The target is the PTS IIA-like nitrogen-regulatory protein PtsN from Sebaldella, or possibly one domain of it.

Target sequence: MLNNFLDNRCIELKSNYDSYEDLITNVSRELLKYGYVKESFLENILGREKQYPTGFELGGKYNIAIPHTDMENVLKPVIYIVVLDRPVMFKSAEDGKSDISVDIVFVISLNEKDKHIVVLEELMKIFSKNDLIEKIKNSEDKDELIRLIYEEE

Starting nanobody, numbered sequentially rather than by an antibody scheme: QVQLVETGGGLVQAGGSLRLSCAASGNISSFNTVGWYRQAPGKQRELVAAITRDGSTNYADSVQGRFTISRDNAKNAVYLQMNSLTPEDTAVYFCNAWKITTDDPSYVGSYWGQGTQVTVSS

Modelled complex:
Amino acid sequence: MLNNFLDNRCIELKSNYDSYEDLITNVSRELLKYGYVKESFLENILGREKQYPTGFELGGKYNIAIPHTDMENVLKPVIYIVVLDRPVMFKSAEDGKSDISVDIVFVISLNEKDKHIVVLEELMKIFSKNDLIEKIKNSEDKDELIRLIYEEE
Amino acid sequence: QVQLVETGGGLVQAGGSLRLSCAASGNISSFNTVGWYRQAPGKQRELVAAITRDGSTNYADSVQGRFTISRDNAKNAVYLQMNSLTPEDTAVYFCNAWKITTDDPSYVGSYWGQGTQVTVSS
Repeated sequence: MLNNFLDNRCIELKSNYDSYEDLITNVSRELLKYGYVKESFLENILGREKQYPTGFELGGKYNIAIPHTDMENVLKPVIYIVVLDRPVMFKSAEDGKSDISVDIVFVISLNEKDKHIVVLEELMKIFSKNDLIEKIKNSEDKDELIRLIYEEE
Repeated sequence: QVQLVETGGGLVQAGGSLRLSCAASGNISSFNTVGWYRQAPGKQRELVAAITRDGSTNYADSVQGRFTISRDNAKNAVYLQMNSLTPEDTAVYFCNAWKITTDDPSYVGSYWGQGTQVTVSS
């Protein structure tokens, strides 16, 4: 199911960013370049992350974030995955104030309401599996990462 | 504010059973996923079991066949039935719940309880 929203061009391994703003800016520019999003996407996803942060602790070794914005900013559905070499700080979705050291970022670009719920529920299944998150974090190539997600469906 | 409260922990002998309950300050049926995690001293917190709104379940390999997660919307609770307990099951058990709103923009929340101690004596 999630494989329908993966694109090899929308995966970064062992990336480094100085801030979540830099990460989201770069991802938004790539998504715009590939025709997945409108020009308005960057401003809106950045503003939304500030207002409703998406950092989550998973209870294991690695933490995640799921930046996303309004469906009207999206032309074609995709999930852009950034596996970080070193953590980037996001604010906690739970309290909006605490810093979360995030190791994997899932930038969610969806243009249908029904798909939003289903994609997020499928991602939650992945997030509940600490062993799988470790394998994703340590993936050596993009095809391995895609295979890990496919095999857990 | 969402609050999750775990109950049912305690001391039990190996081979025994316990039933944990997770109650929410709001309606438990409003959460997309509710899960049980555990953390033994010096170890990472690990998933034990999870249940989605549609009733799908997921279990850690170490508890498969011994533990059962269930949701009772009428009692406003999610349960973890733990059978055939061993000392290796000794841990603090935490309830976690995820809530997704479908309004545009979508909101995602993740909430943790304070935990309940389970101790299995040999």

Every structure and every effect on binding described here is predicted by a model, not measured.

The first candidate, Y111I in the binder's CDR3, is less likely to bind than the starting design, by the model. Tyrosine and isoleucine both only graze target E94. Elsewhere, binder Q44 and P105 lose touch with target K61 and R48, so the aromatic ring may matter indirectly, by supporting the loop.

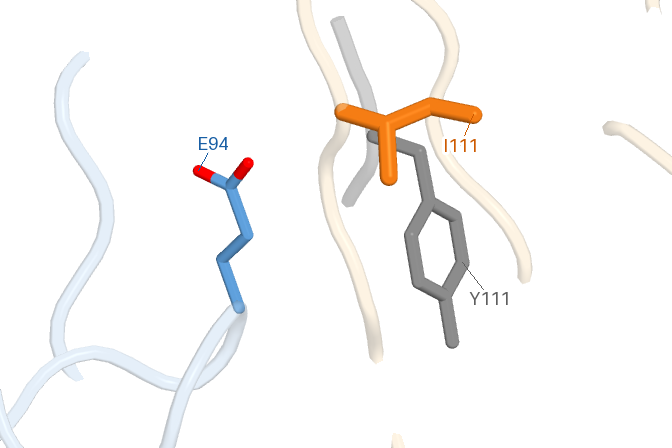
Y111I near target E94, with the old side chain gray, the new one orange and target residues blue. The close-ups each come from a single predicted structure, whose polar contacts are dashed; some don't hold up in repeat predictions, and the text doesn't count them.

Y107D, also in CDR3, leaves the modelled interface about level, and the starting design remains the incumbent. The tyrosine lies against target R48 and Y52, whereas aspartate forms a salt bridge with R48 and a hydrogen bond to H68. Neighboring binder S106 loses hydrogen bonds to target R48 and H116, which may cancel the gain.

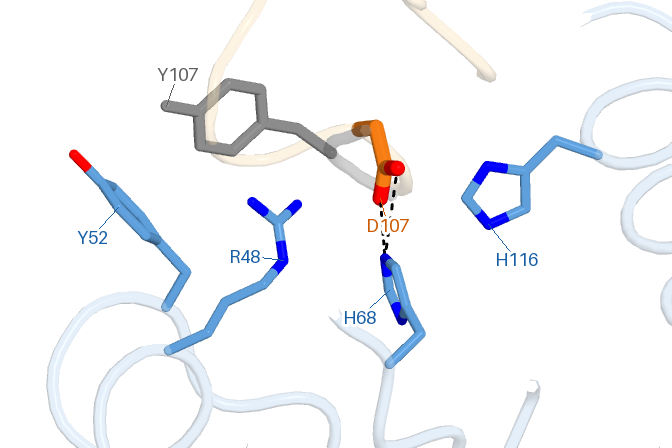
Y107D with target R48, Y52, H68 and H116.

With S110Q, the modelled interface improves, and this candidate becomes the incumbent. Like serine, the glutamine rests against target F56, but its longer side chain also hydrogen-bonds to the backbone of E57. Further along CDR3, D104 gains a hydrogen bond to the backbone of target M71, and P105 meets target T69.

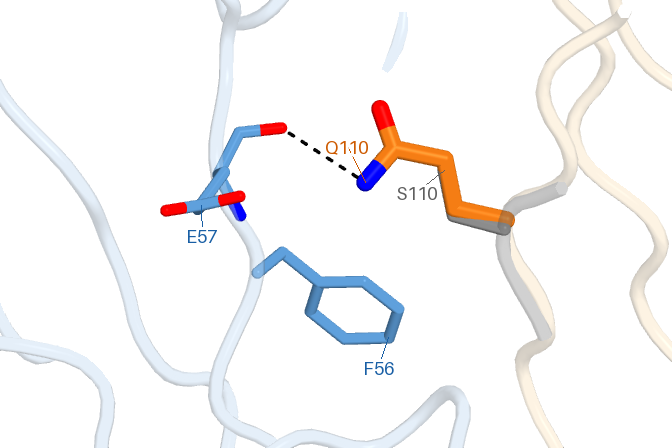
S110Q with target F56 and E57.

P105S underperforms badly in silico. The proline nestles among target R48, T69 and D70, while serine merely brushes Y52. Its binder neighbors suffer too: D104 lets go of target M71, and S106 loses its backbone hydrogen bond to target H68. Proline's ring probably provides both a contact surface and a constraint on the loop's shape.

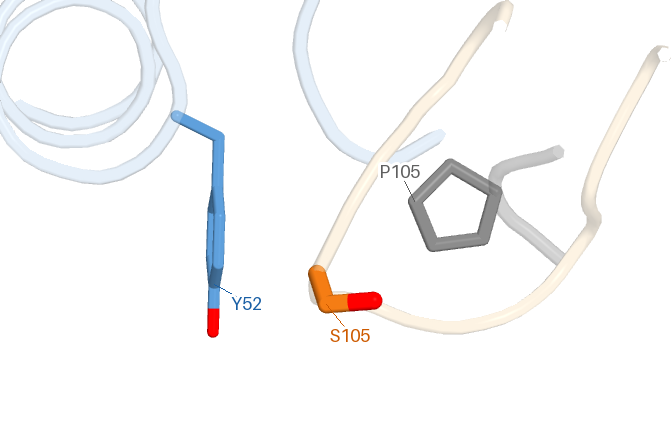
P105S near target Y52, with the old binder laid onto the new pose.

G109T is inferior by the score. The glycine sits at the fringe of target F56, and threonine makes no consistent contact. The recent gains at binder D104 and P105 disappear, suggesting that CDR3 needs glycine's small size or backbone freedom here.

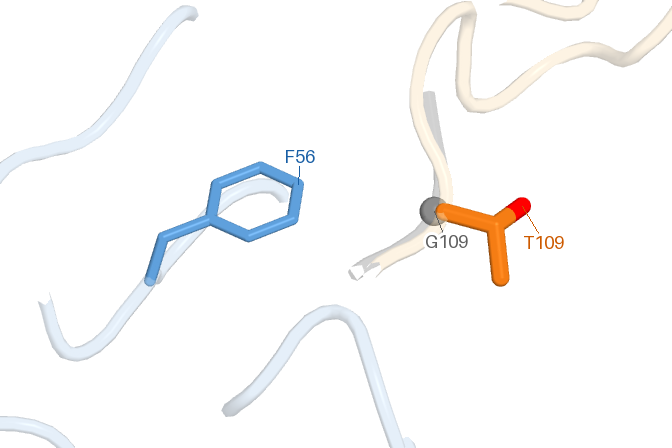
G109T near target F56.

The modelled interface deteriorates with I100L. This CDR3 isoleucine lies along a target helix, against L120, E121 and M124. Leucine keeps L120 and M124 but trades E121 for I117. The contacts alone do not explain the decline, though isoleucine's branch close to the backbone may suit the site better.

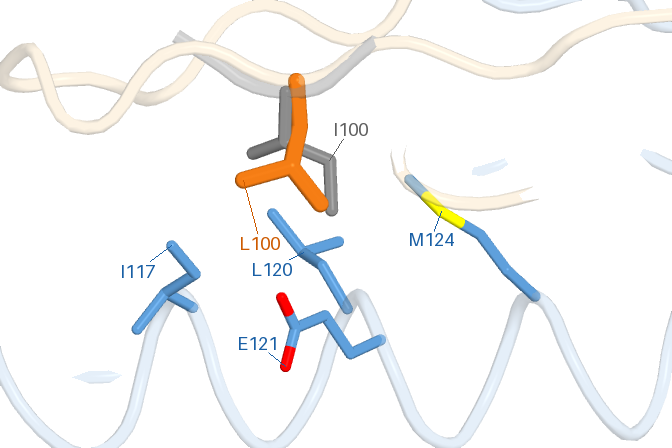
I100L with target I117, L120, E121 and M124.

P105I makes binding less likely, by the model. Isoleucine gains a backbone hydrogen bond to target H116 but gives up proline's contacts with R48, T69 and D70. Binder D104 again loses target M71, and a new salt bridge between binder R53 and target E121 does not compensate. Hydrophobicity alone seems unable to replace the ring.

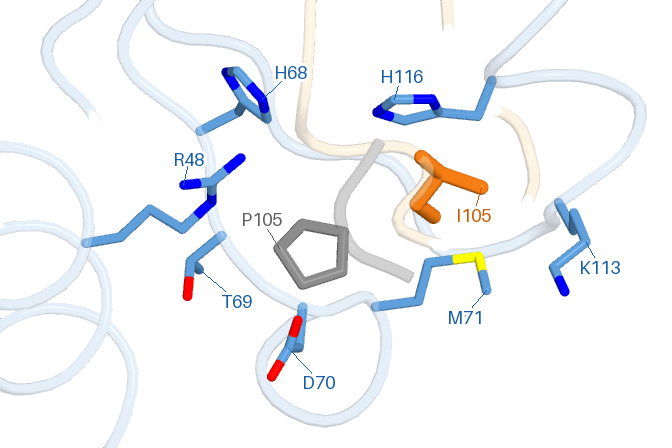
P105I with target residues including R48, T69, D70 and H116.

Next, D104W underperforms in silico. The aspartate touches target D70 and M71 and hydrogen-bonds to the M71 backbone, despite sharing D70's negative charge. Tryptophan removes that repulsion, hydrogen-bonds to D70 and covers R48 and T69. However, the M71 link goes and binder P105 loses its contacts, so the large ring seems to displace a useful neighbor.

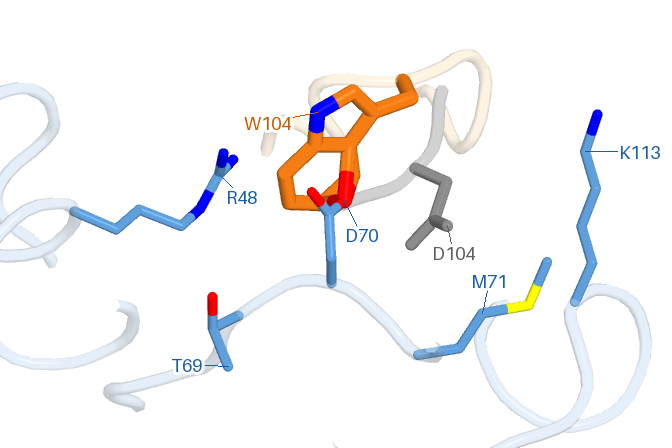
D104W with target R48, T69, D70, M71 and K113.

I100M is inferior to the incumbent by the score. Methionine reaches target I117 and keeps L120, but leaves E121 and M124, and binder D104 comes away from target M71. As with leucine, a side chain of similar size fails to match isoleucine, pointing to a preference for its shape.

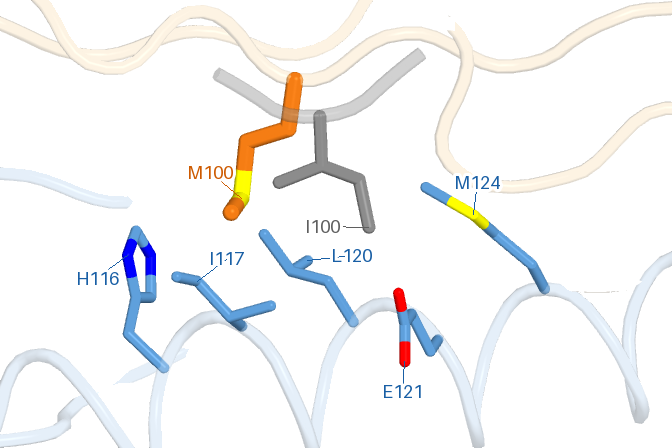
I100M with target H116, I117, L120, E121 and M124.

Under D104I, the modelled interface deteriorates. Isoleucine cannot make aspartate's side-chain hydrogen bond to the backbone of target M71 and finds no lasting partner, while binder P105 slips off target T69 and D70. Removing the like charge apparently costs more than it saves.

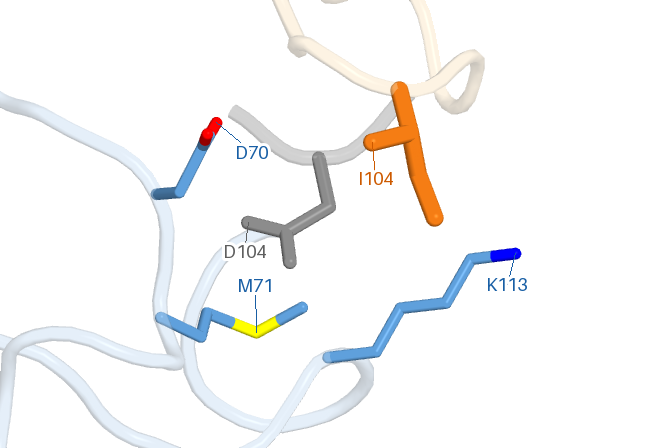
D104I near target D70, M71 and K113.

The D103H candidate is less likely to bind, by the model. Neither residue holds a contact with the target, yet binder D104 loses target M71 and binder P105 loses target R48. The aspartate may help arrange the tip of CDR3.

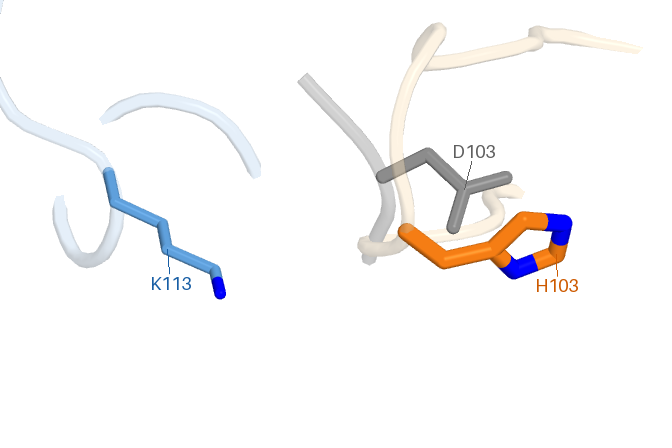
D103H near target K113.

T102S outperforms the incumbent in silico and replaces it. Both residues hydrogen-bond through their backbone to target K113, and no other contact changes. Dropping a methyl group might ease the loop's fit, but the contacts offer no explanation.

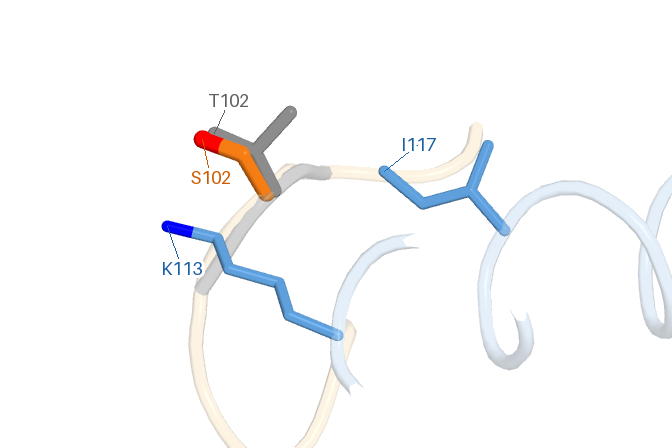
T102S with target K113 and I117.

S106Y is superior by the score and is carried forward. Tyrosine keeps serine's backbone hydrogen bonds to target R48 and H68, and adds a ring that settles against H68, H116 and L120. Binder T101 gains a backbone hydrogen bond to target H116. Filling this partly aromatic, partly aliphatic site seems to outweigh the losses, which include the links from binder S102 to target K113 and from binder V108 to target L120.

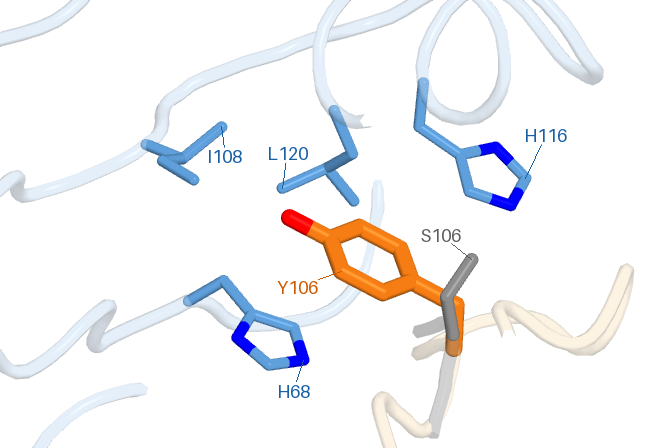
S106Y with target H68, I108, H116 and L120.

With N32R in CDR1, the modelled interface deteriorates sharply. Asparagine hydrogen-bonds to target E121, and arginine turns this into a salt bridge. But binder R53 loses its own salt bridge to E121, and binder Y37 and Y107 lose touch with target S128 and R48. The arginines may be competing for the same carboxylate.

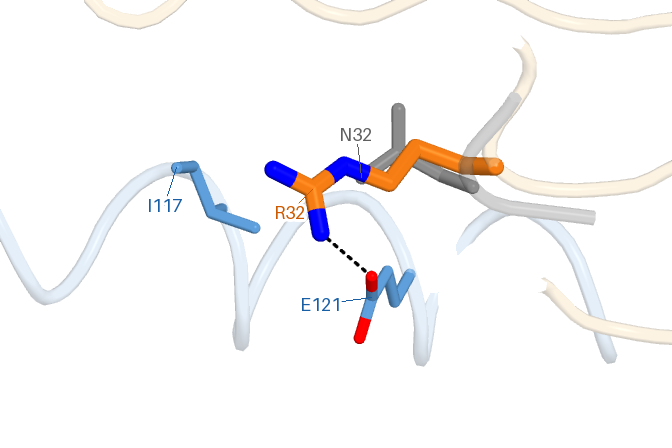
N32R with target I117 and E121.

N58R, in CDR2, is more likely to bind, by the model, and becomes the incumbent. Asparagine here only skims target K129, whereas arginine lies along K125 and hydrogen-bonds to S128. Nothing else shifts, and with lysines nearby, the benefit probably comes from reach and hydrogen bonding rather than charge.

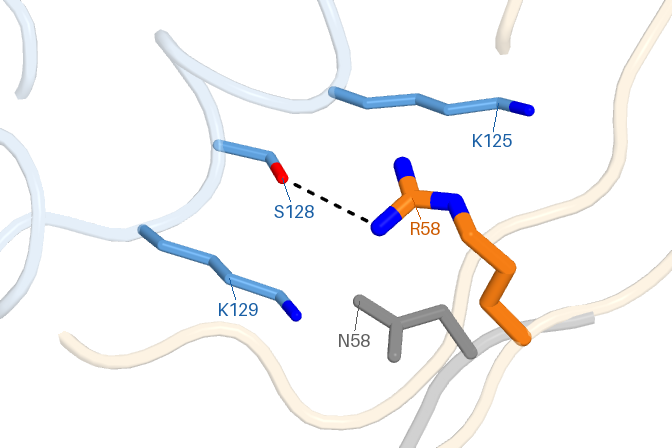
N58R with target K125, S128 and K129.

D104Y is inferior by the score. Tyrosine hydrogen-bonds to target D70 but abandons M71, binder P105 loses target R48 and T69, and binder T101 loses target H116. Tryptophan, isoleucine and tyrosine all forfeit the M71 hydrogen bond and disturb the proline, which suggests that the compact aspartate secures this turn.

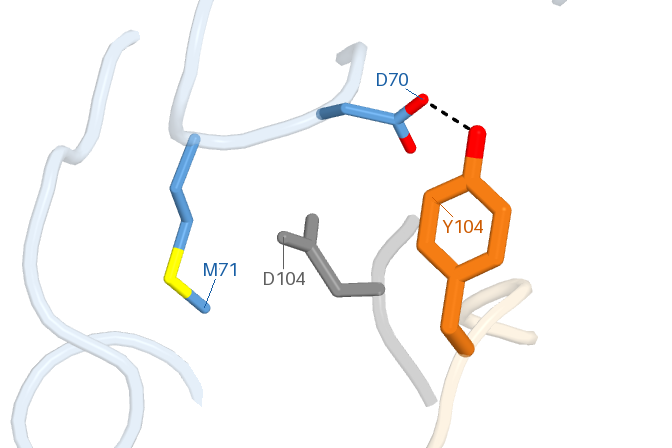
D104Y with target D70 and M71.

Y107Q performs about the same in silico, so the incumbent stands. Glutamine keeps only a faint touch with target R48 and Y52, where tyrosine makes firm contact. Together with the aspartate result, this implies that the ring is dispensable.

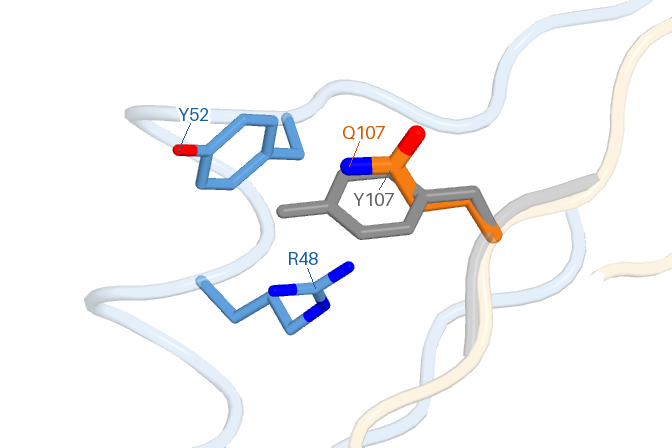
Y107Q with target R48 and Y52.

V108L is far less likely to bind, by the model. Valine fits against target F56 and I66, and leucine keeps both while reaching M124. Further away, binder N32, Y37 and Q44 lose packing against target E121, S128 and N130, and binder R58 moves near the like-charged target K129. The extra carbon may overfill a snug hydrophobic site and shift the whole nanobody.

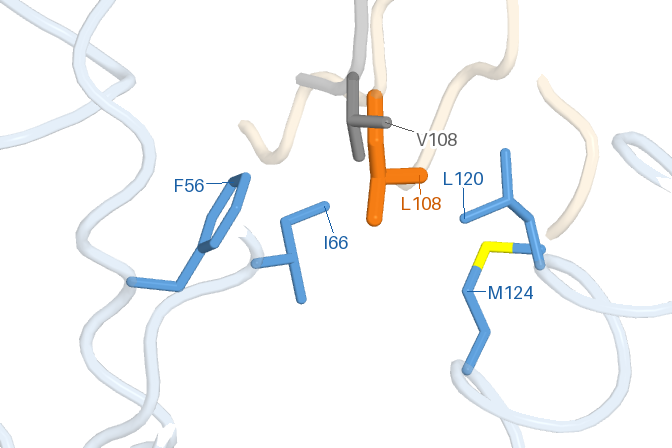
V108L with target F56, I66, L120 and M124.

The best design overall carries N58R+T102S+S106Y+S110Q. It is far superior to the starting design by the score, and its interface is predicted with confidence.

Final sequence: QVQLVETGGGLVQAGGSLRLSCAASGNISSFNTVGWYRQAPGKQRELVAAITRDGSTRYADSVQGRFTISRDNAKNAVYLQMNSLTPEDTAVYFCNAWKITSDDPYYVGQYWGQGTQVTVSS

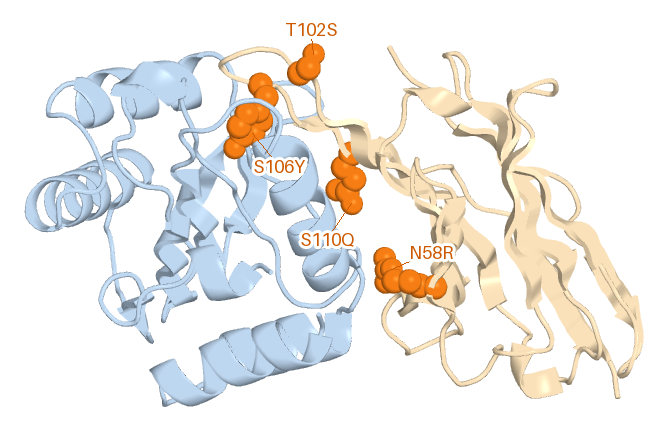
The final complex, with the target pale blue, the binder pale orange and the side chains that differ from the start as orange spheres.

For this target, the predictions favor a CDR3 that closely fits the hydrophobic surface formed by target F56, L58, I66, I117, L120, M124 and F127. Binder W98, never varied here, covers much of it, alongside isoleucine at 100 and valine at 108, where even conservative substitutions fare worse. There is room for an aromatic ring at binder 106, against target H68, H116 and L120. The loop tip is best with aspartate at 103 and 104 and proline at 105, the latter pair meeting target R48 and T69 to M71. Serine at binder 102, glycine at 109 and tyrosine at 111 are also preferred, perhaps for the loop's shape, while 107 tolerates polar replacements.

Around that core, the model favors long polar side chains that reach new partners: binder Q110 to the backbone of target E57, and binder R58 to target S128. Target E121 is well served by a neutral amide at binder 32 together with R53. The framework, left unchanged, adds contacts from binder Y37 and L47 to target S128, from Q44 and R45 to the target's G59 to K61 loop and N130, and from W112 to target E57 and L58. The predictions argue against extra bulk at binder 104, 108 or 109, against replacing P105, and against an arginine at 32, whose new salt bridge comes at the expense of an existing one.